The surface this nanobody covers on UPF0225 protein HNO83_13795 is a stretch of β-strands, part of a helix and the loops beside them, with aromatic and aliphatic side chains set among polar and charged ones. Nothing here is measured: the structures and the effects on binding all come from a structure prediction model.

The target sequence: MTSRCPCLSGETYDACCGPLHRGEPAPTAERLMRSRFSAFALGDAGYLLRSWHPSTRPSALELDPGLTWYRLDIEHAERGGPFDRDGVVAFTAYYKGSERGSVHEVSRFVREGRDWFYLDALTAP

The starting nanobody: QLQLVESGGGLVQAGGSMRLSCAASRNISSGYTGWHRQAPGKQRELVAKIDGGITYYADSVKGRFTISRDNTKNTVYLQMNSLKVEDTAVYYCAAIDYRLPRFYWGQGTQVTVSS

In silico complex, binder last:
């Protein structure tokens, strides 16, 4: 069975975020961001921690199982390409649960070796 | 949403001490909280954090800086002793909401260490 990827790329999970969740390195910061959103949607805290840079990684996550993450809008990306060593991706992610909500973040990513990692968020004014 | 407000920065002579405070608008007692800094022309770096009740420090500040948290006041502190010119930076308070999860940052407070 091939389900649509939660990140709404238009691809199936197995053709989009699945390989990254199974250990293939993300080719770009944007692809890592999409894979992290899919992990939110699937409740995969382990992937979120593994893809988080050690310098800023929390020791644990407590994802809320009552939240359904249903939409990701990638708004802007700067650098983060296959030959870059850092990148920035701005996005809005939408969820619902006891309340509807969204998260807007301008996220920094860094590459070490072949692996992209989520680093942190830029300060939002 | 969560707001973080830093205070306590300013000018200090090398060898001196300073304490930074970060007030949070909501309870942060169970989560990641920390201090990061950004010197001119450099990338932001972790200075100290409390995560799962355990403290961590960058090697460059270990033994000189102490992070602590007062959960009754939703406030995180950074005590900085034996300050060096190299500690000059904007210091940012950070927290992670584990449920969502995402970083929240303060607006920063300038620390300038003069020789």
């Amino acid at each position: 069975m091939t389900s649509r990827c939660p990140c709404l790329s238009g691809e199936t999970y197995d053709a989009c975020c699945g390989p990254l969740h199974r250990g293939e390195p993300a080719p770009t910061a944007e692809r890592l961001m999409r894979s992290r959103f899919s992990a939110f949607a699937l409740g995969d805290a382990g992937y979120l921690l593994r893809s988080w840079h050690p310098s800023t990684r929390p020791s644990a996550l407590e994802l809320d199982p009552g939240l359904t993450w249903y939409r990701l809008d990638i708004e802007h990306a700067e650098r983060g390409g296959p030959f870059d060593r850092d990148g920035v991706v701005a996005f809005t992610a939408y969820y619902k649960g006891s309340e509807r909500g969204s998260v807007h973040e301008v996220s920094r990513f860094v590459r070490e070796g072949r692996d992209w990692f989520y680093l942190d968020a830029l300060t939002a004014p | 949403q969560l707001q973080l407000v830093e205070s306590g920065g300013g000018l200090v002579q090398a060898g001196g001490s300073m304490r930074l405070s970060c007030a949070a608008s909501r309870n942060i007692s169970s989560g990641y909280t920390g201090w990061h800094r950004q010197a001119p022309g450099k990338q932001r770096e972790l200075v100290a954090k409390i995560d799962g009740g355990i403290t961590y420090y960058a090697d460059s500040v270990k033994g000189r800086f102490t992070i602590s948290r007062d959960n009754t006041k939703n406030t995180v502190y950074l005590q900085m002793n034996s300050l060096k010119v190299e500690d000059t930076a904007v210091y940012y308070c950070a927290a992670i909401d584990y449920r969502l999860p995402r970083f929240y940052w303060g607006q920063g407070t300038q620390v300038t260490v003069s020789s």

Numbering runs sequentially along each chain and follows no antibody scheme. At the start, the binder's CDR1 and CDR2 meet the target loop around Pro58, CDR3 spreads from there across the helix and strands, and two framework residues reach the target's C-terminal end. Each step alters the best design so far, called the reference, and is judged against it.

Step 1 makes Y32N and D51Y. The binder's Tyr32, in CDR1, rests on target Pro58, while its Asp51, in CDR2, lies against Pro58 and Ser59 and hydrogen bonds to the serine's backbone and side chain. Where these substitutions are made, predicted affinity slips. The variant has no reliable placement on the target. Lost hydrogen bonds may contribute, but the two changes cannot be separated.

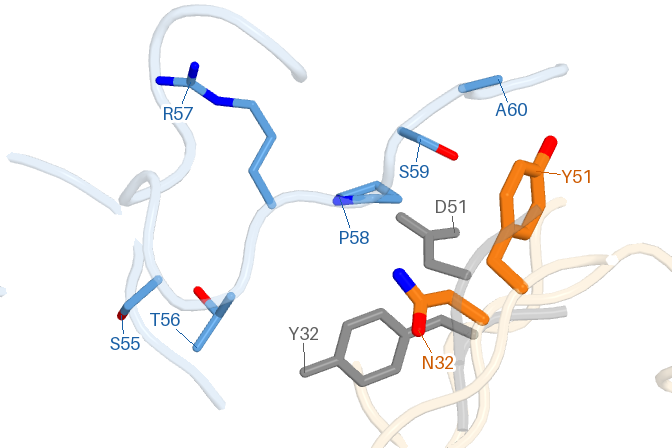
D51Y and Y32N beside target residues Ser55 to Ala60, with old side chains in gray, new ones in orange and the target in blue. Here and below, any dashes link polar atoms that lie close in one sampled model; the text goes by what most predictions agree on, which may be fewer bonds.

Step 2 is P101E, at a CDR3 proline that nestles against the target's Phe40, Leu61 and Leu63. Binding after P101E is predicted to be weaker, and the complex becomes uncertain. A carboxylate probably suits this greasy patch poorly, and the loop also gives up the proline's rigidity.

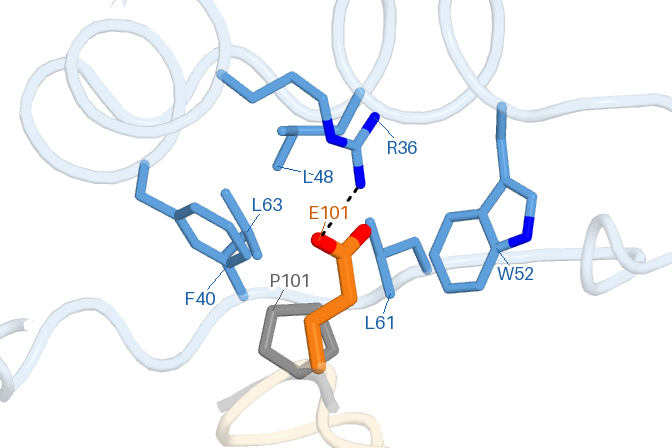
P101E among the target's Phe40, Trp52, Leu61 and Leu63.

Step 3 combines D51M with Y98K, replacing the aspartate bonded to target Ser59 and a CDR3 tyrosine that leans on target Pro58. The pair weakens computed affinity, and no new contacts can be trusted. Methionine is a poor hydrogen-bond partner and lysine has no ring to lay on a proline, so either could be responsible.

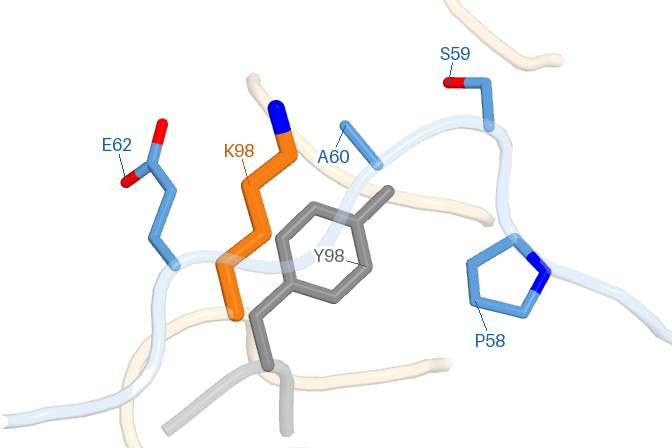
Y98K near the target's Pro58, Ser59 and Glu62.

Step 4 pairs D51F, again opposite target Ser59, with F103L. The binder's Phe103, in CDR3, contacts the target's Trp52, Thr56, Tyr118 and Asp120. With both substitutions made, modelled affinity falls. The binder finds no convincing position, perhaps because a polar anchor and an aromatic contact go at once.

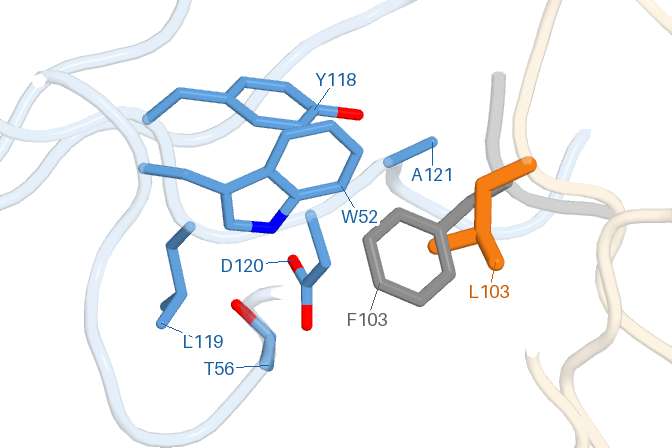
F103L laid onto the reference pose, near the target's Trp52, Thr56, Tyr118 and Asp120.

Step 5 makes D51T and Y98H, at two binder residues that both touch target Pro58. Binding afterwards is expected to be weaker, with the geometry unresolved. Threonine lacks the carboxylate and histidine offers a smaller, more polar ring, so both might loosen the hold on this loop.

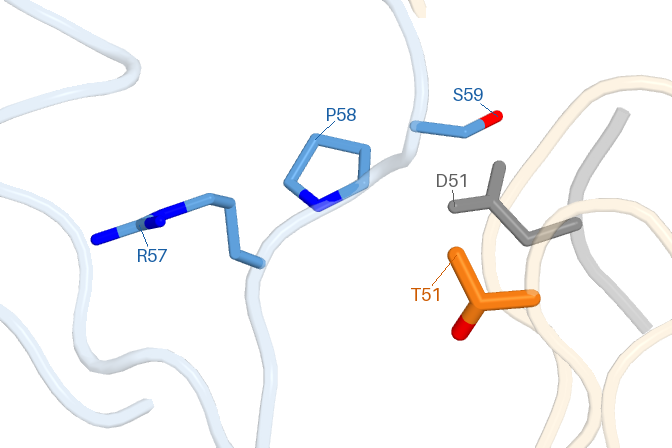
D51T beside the target's Arg57, Pro58 and Ser59.

Step 6, F103H, changes only the binder ring that lies against target Trp52 and Tyr118. It lowers predicted affinity and leaves no dependable pose. Histidine is flat and aromatic too, which suggests that the size or hydrophobicity of phenylalanine matters.

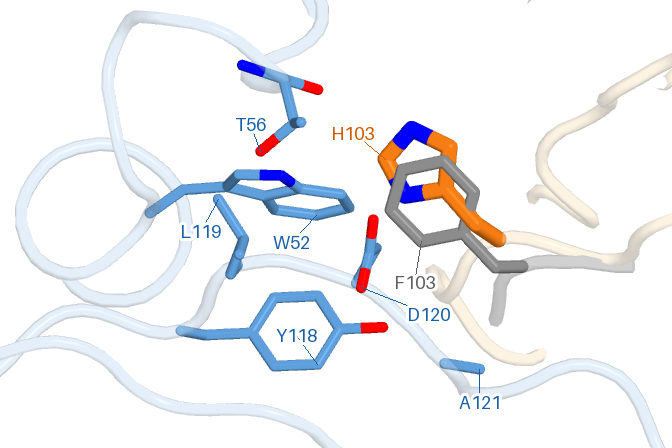
F103H with the target's Trp52, Thr56, Tyr118 and Asp120.

Step 7 is F103E, at the same phenylalanine, whose target neighbours include Asp120. Where glutamate goes in, computed affinity drops. The interface is too uncertain to read, but an acid would plausibly be repelled by that aspartate and poorly solvated beside the aromatic rings.

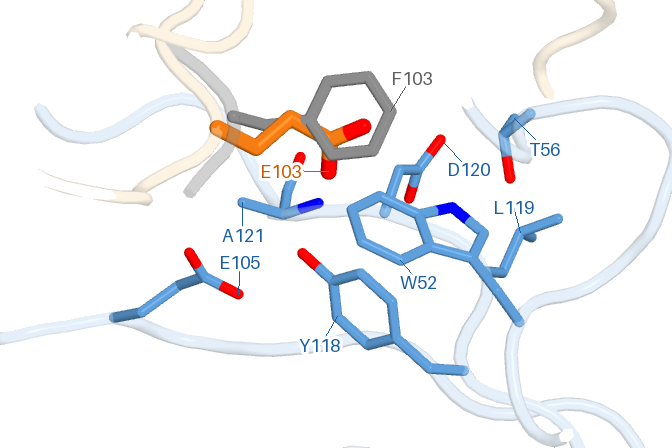
F103E superimposed on the reference pose, near the target's Trp52, Tyr118 and Asp120.

Step 8, F103I, exchanges that ring beside target Trp52 for a branched aliphatic group. Predicted binding after F103I is weaker, and the binder's orientation is undetermined. Hydrophobicity alone seems insufficient here, so shape probably counts as well.

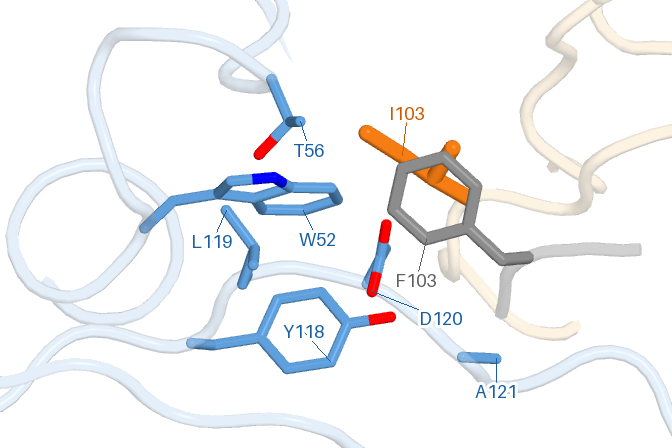
F103I beside the target's Trp52, Thr56 and Tyr118.

Step 9 makes D51T by itself, removing the carboxylate that bonds to target Ser59. This reduces modelled affinity, with no settled complex to inspect. The substitution is therefore unfavorable even without the Y98H of step 5, presumably because a hydroxyl cannot reproduce the aspartate's hydrogen bonds.

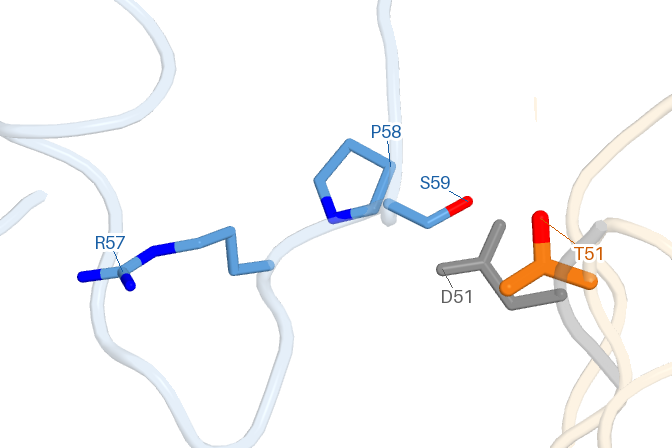
D51T laid onto the reference pose, next to the target's Arg57, Pro58 and Ser59.

Step 10 brings D51Y and Y98W, enlarging two binder side chains that contact target Pro58. Where both are introduced, expected affinity declines. No clear arrangement emerges. Crowding is possible, although losing the aspartate could be explanation enough.

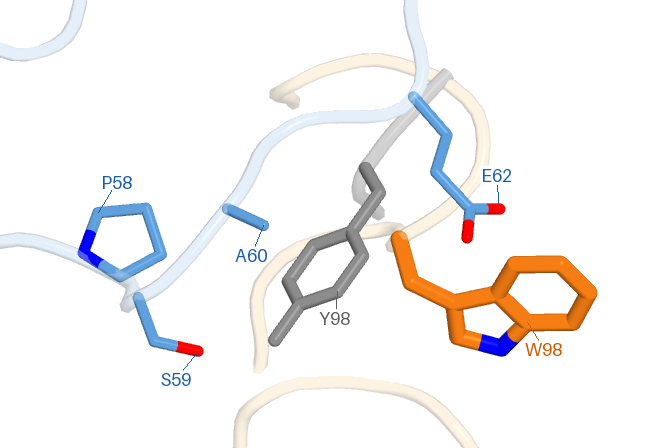
Y98W overlaid on the reference pose, near the target's Pro58, Ala60 and Glu62.

Step 11 is K49E, reversing the charge of a CDR2 lysine that only grazes the target's Pro54, Ser55 and Arg57. Binding after K49E is computed to be weaker, and the placement becomes unreliable. Such slight contacts do not explain the result, particularly as a nearby arginine might have welcomed an acid.

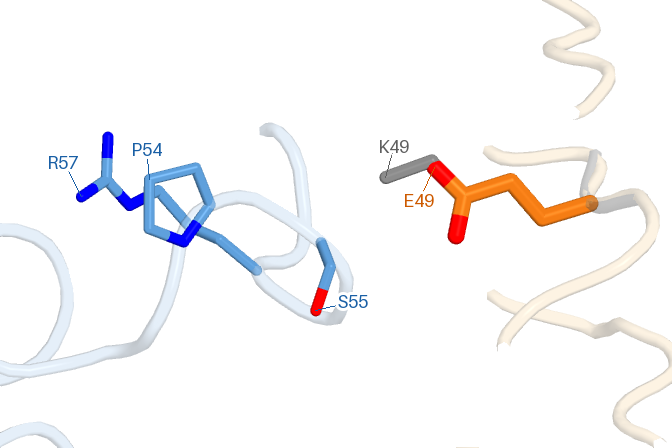
K49E laid onto the reference pose, with the target's Pro54, Ser55 and Arg57.

Step 12 alters adjacent CDR3 residues with R102Y and F103Q. The arginine touches target Val103, and the phenylalanine occupies the patch around target Trp52. Together the substitutions weaken predicted affinity, and the model cannot seat the binder with confidence. Losing the phenyl ring is a likely contributor, while the tyrosine's share is unknown.

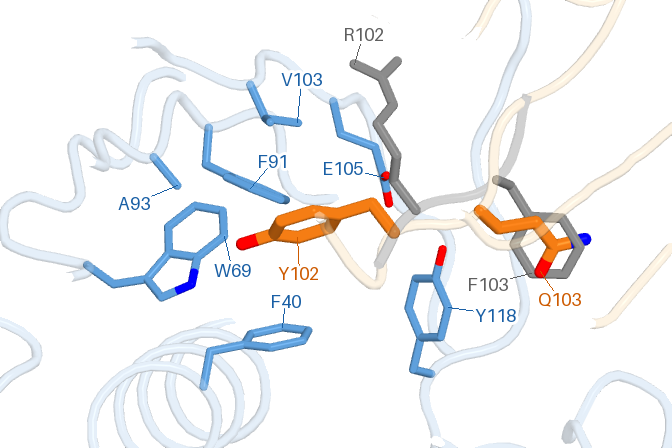
F103Q and R102Y with the target's Phe40, Trp69, Val103, Glu105 and Tyr118.

Step 13 joins D51Y and F103Q, replacing the binder's partners for target Ser59 and Tyr118. With this pair in place, computed affinity slips and the contacts cannot be assigned. Both positions have been sensitive to single substitutions, so both may contribute. The starting design is still the reference.

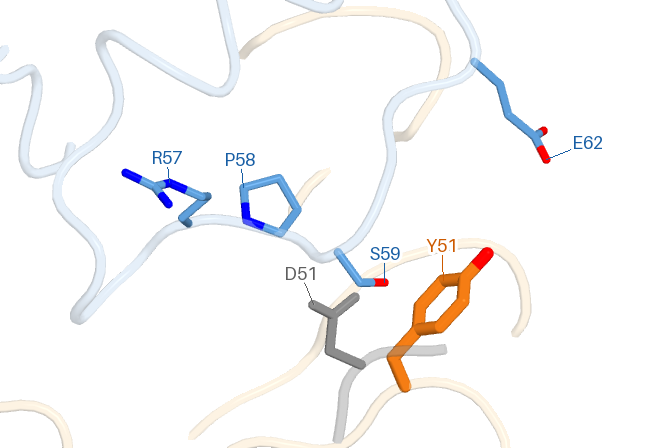
D51Y superimposed on the reference pose, near the target's Arg57, Pro58 and Ser59.

Step 14 makes Y32F and L100F. The binder's Tyr32 rests on target Pro58, and its Leu100, in CDR3, lies against target Trp69 and Tyr95. Binding after these substitutions is predicted to be stronger, and the variant becomes the reference.

The binder's Phe32 keeps no steady contact, but its Phe100 sits among the target's Phe40, Trp69, Phe91, Ala93 and Val103. The pose shifts: binder Arg102 now forms a salt bridge with target Glu105, and binder Phe103 gains a backbone hydrogen bond to target Tyr118 while losing its packing against that residue and Trp52. Binder Trp105 loses its hydrogen bond to the backbone of target Ala121. A larger ring filling a hydrophobic pocket is the likeliest reason for the gain, though neither substitution is tested alone.

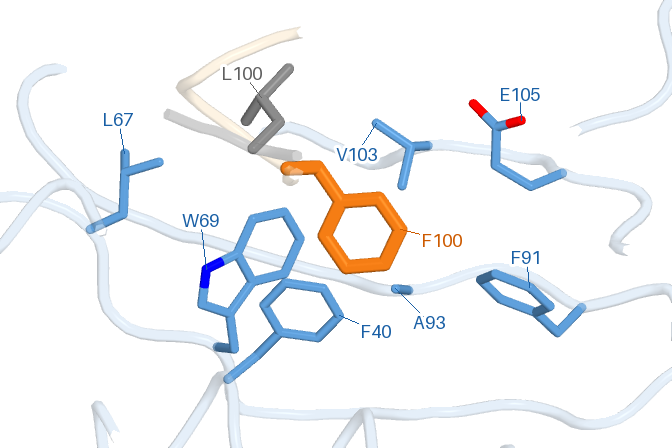
L100F among the target's Phe40, Trp69, Phe91, Ala93 and Val103.

Step 15 adds Y98F and R102D to this reference, in which the binder's Tyr98 just brushes target Glu62 and its Arg102 pairs with target Glu105. The combination greatly weakens modelled affinity, leaves no credible pose and is not kept. Turning a salt bridge into two facing acids is the probable cause, although the tyrosine's lost hydroxyl cannot be excluded.

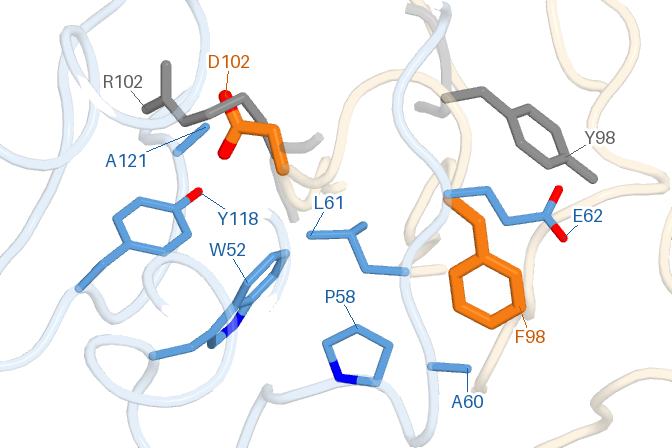
Y98F and R102D laid onto the reference pose, with the target's Trp52, Pro58, Glu62 and Tyr118.

Step 16 is F103M. The binder's phenylalanine now lies against target Thr56 and Asp120, with its backbone hydrogen bonded to target Tyr118 and the backbone of Ala121. Where methionine replaces it, predicted affinity falls steeply and the complex is poorly defined. The rigid ring may hold that backbone in register in a way a flexible chain cannot.

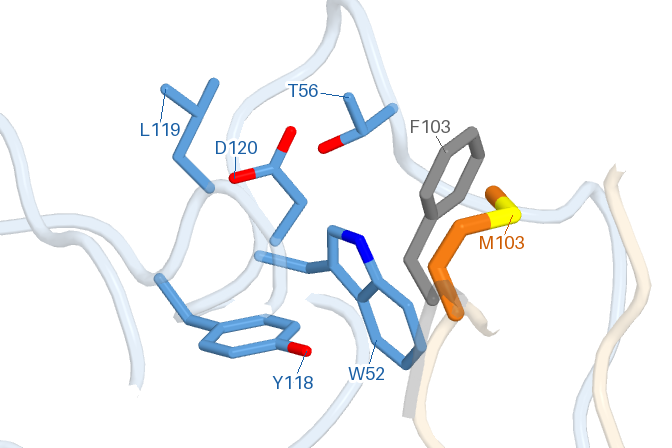
F103M near the target's Trp52, Thr56, Tyr118 and Asp120.

Step 17 makes Y104L, replacing a CDR3 tyrosine that hydrogen bonds to target Glu105. Computed binding after Y104L is far stronger, and this design becomes the reference. The leucine itself only skims target Ala121 and Thr123, but the binder's Tyr98 now meets target Asp64, and its Arg99 lies against target Trp69 and Tyr95. The benefit therefore looks indirect: removing the bulky ring may let the rest of CDR3 settle more closely.

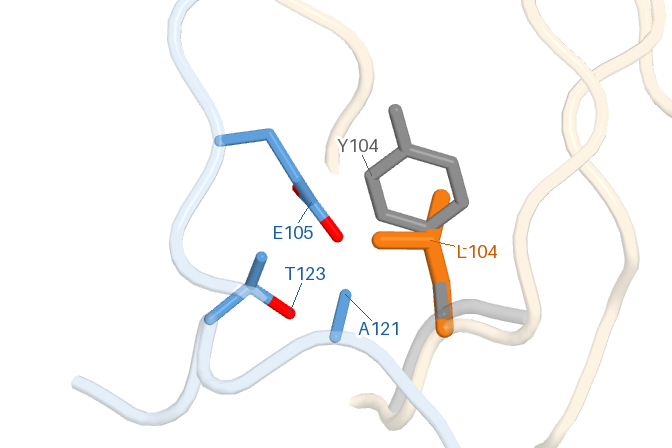
Y104L with the target's Glu105, Ala121 and Thr123.

Step 18 makes F103E in this new background, where the binder's ring still contacts target Thr56 and Asp120. The substitution sharply reduces predicted affinity, no trustworthy interface remains, and the reference stands. As in step 7, lost packing and an acid beside the target's aspartate are plausible causes.

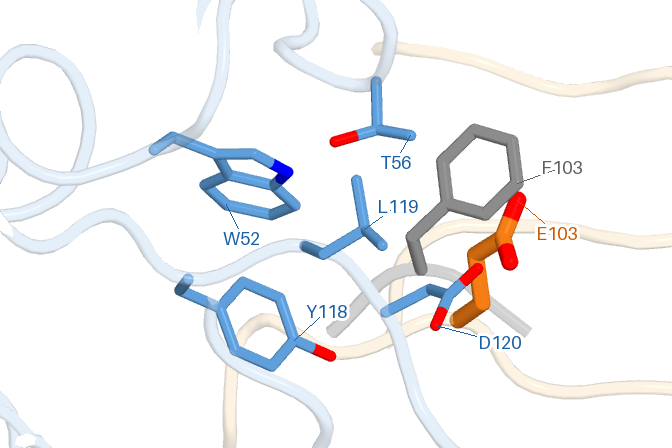
F103E beside the target's Trp52, Thr56, Tyr118 and Asp120.

The best design of the series is that of step 17, carrying Y32F, L100F and Y104L. It ranks far above the start in predicted binding, and its interface is modelled with confidence.

Its sequence: QLQLVESGGGLVQAGGSMRLSCAASRNISSGFTGWHRQAPGKQRELVAKIDGGITYYADSVKGRFTISRDNTKNTVYLQMNSLKVEDTAVYYCAAIDYRFPRFLWGQGTQVTVSS

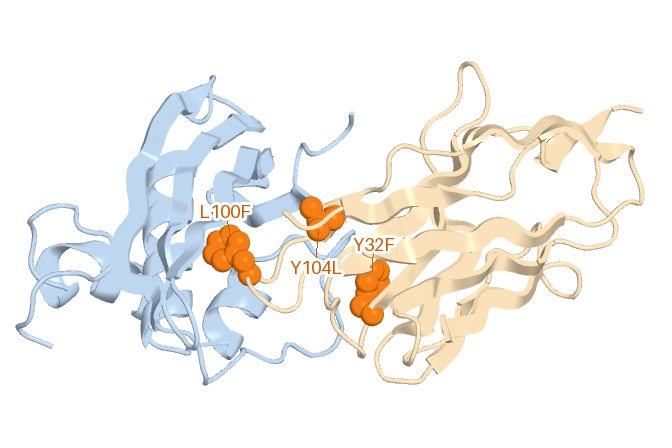
The whole final complex, with the target in pale blue, the binder in pale orange and the side chains of Y32F, L100F and Y104L as orange spheres.

For this target, the predictions favor a hydrophobic CDR3 centre with polar anchors around it. The binder's Phe100 fills the pocket lined by target Phe40, Trp69 and Phe91, its Pro101 covers target Phe40, Trp52, Leu61 and Leu63, and its Ile96 meets target Trp52 and Pro58. Binder position 103 favors phenylalanine over every replacement tried, whether aliphatic, polar or acidic.

Around that centre, the favored binder has Asp51 to hydrogen bond with target Ser59 and Arg102 to pair with target Glu105. Its Tyr98 lies along target Glu62 and Asp64, while its Arg99 and Trp105 hydrogen bond to target Tyr95 and Asp120 respectively. At binder position 104, leucine is preferred to tyrosine despite making little contact. The changes to avoid, by these predictions, are removing the binder's Asp51 or Phe103 and placing acids at its positions 49, 101, 103 and probably 102.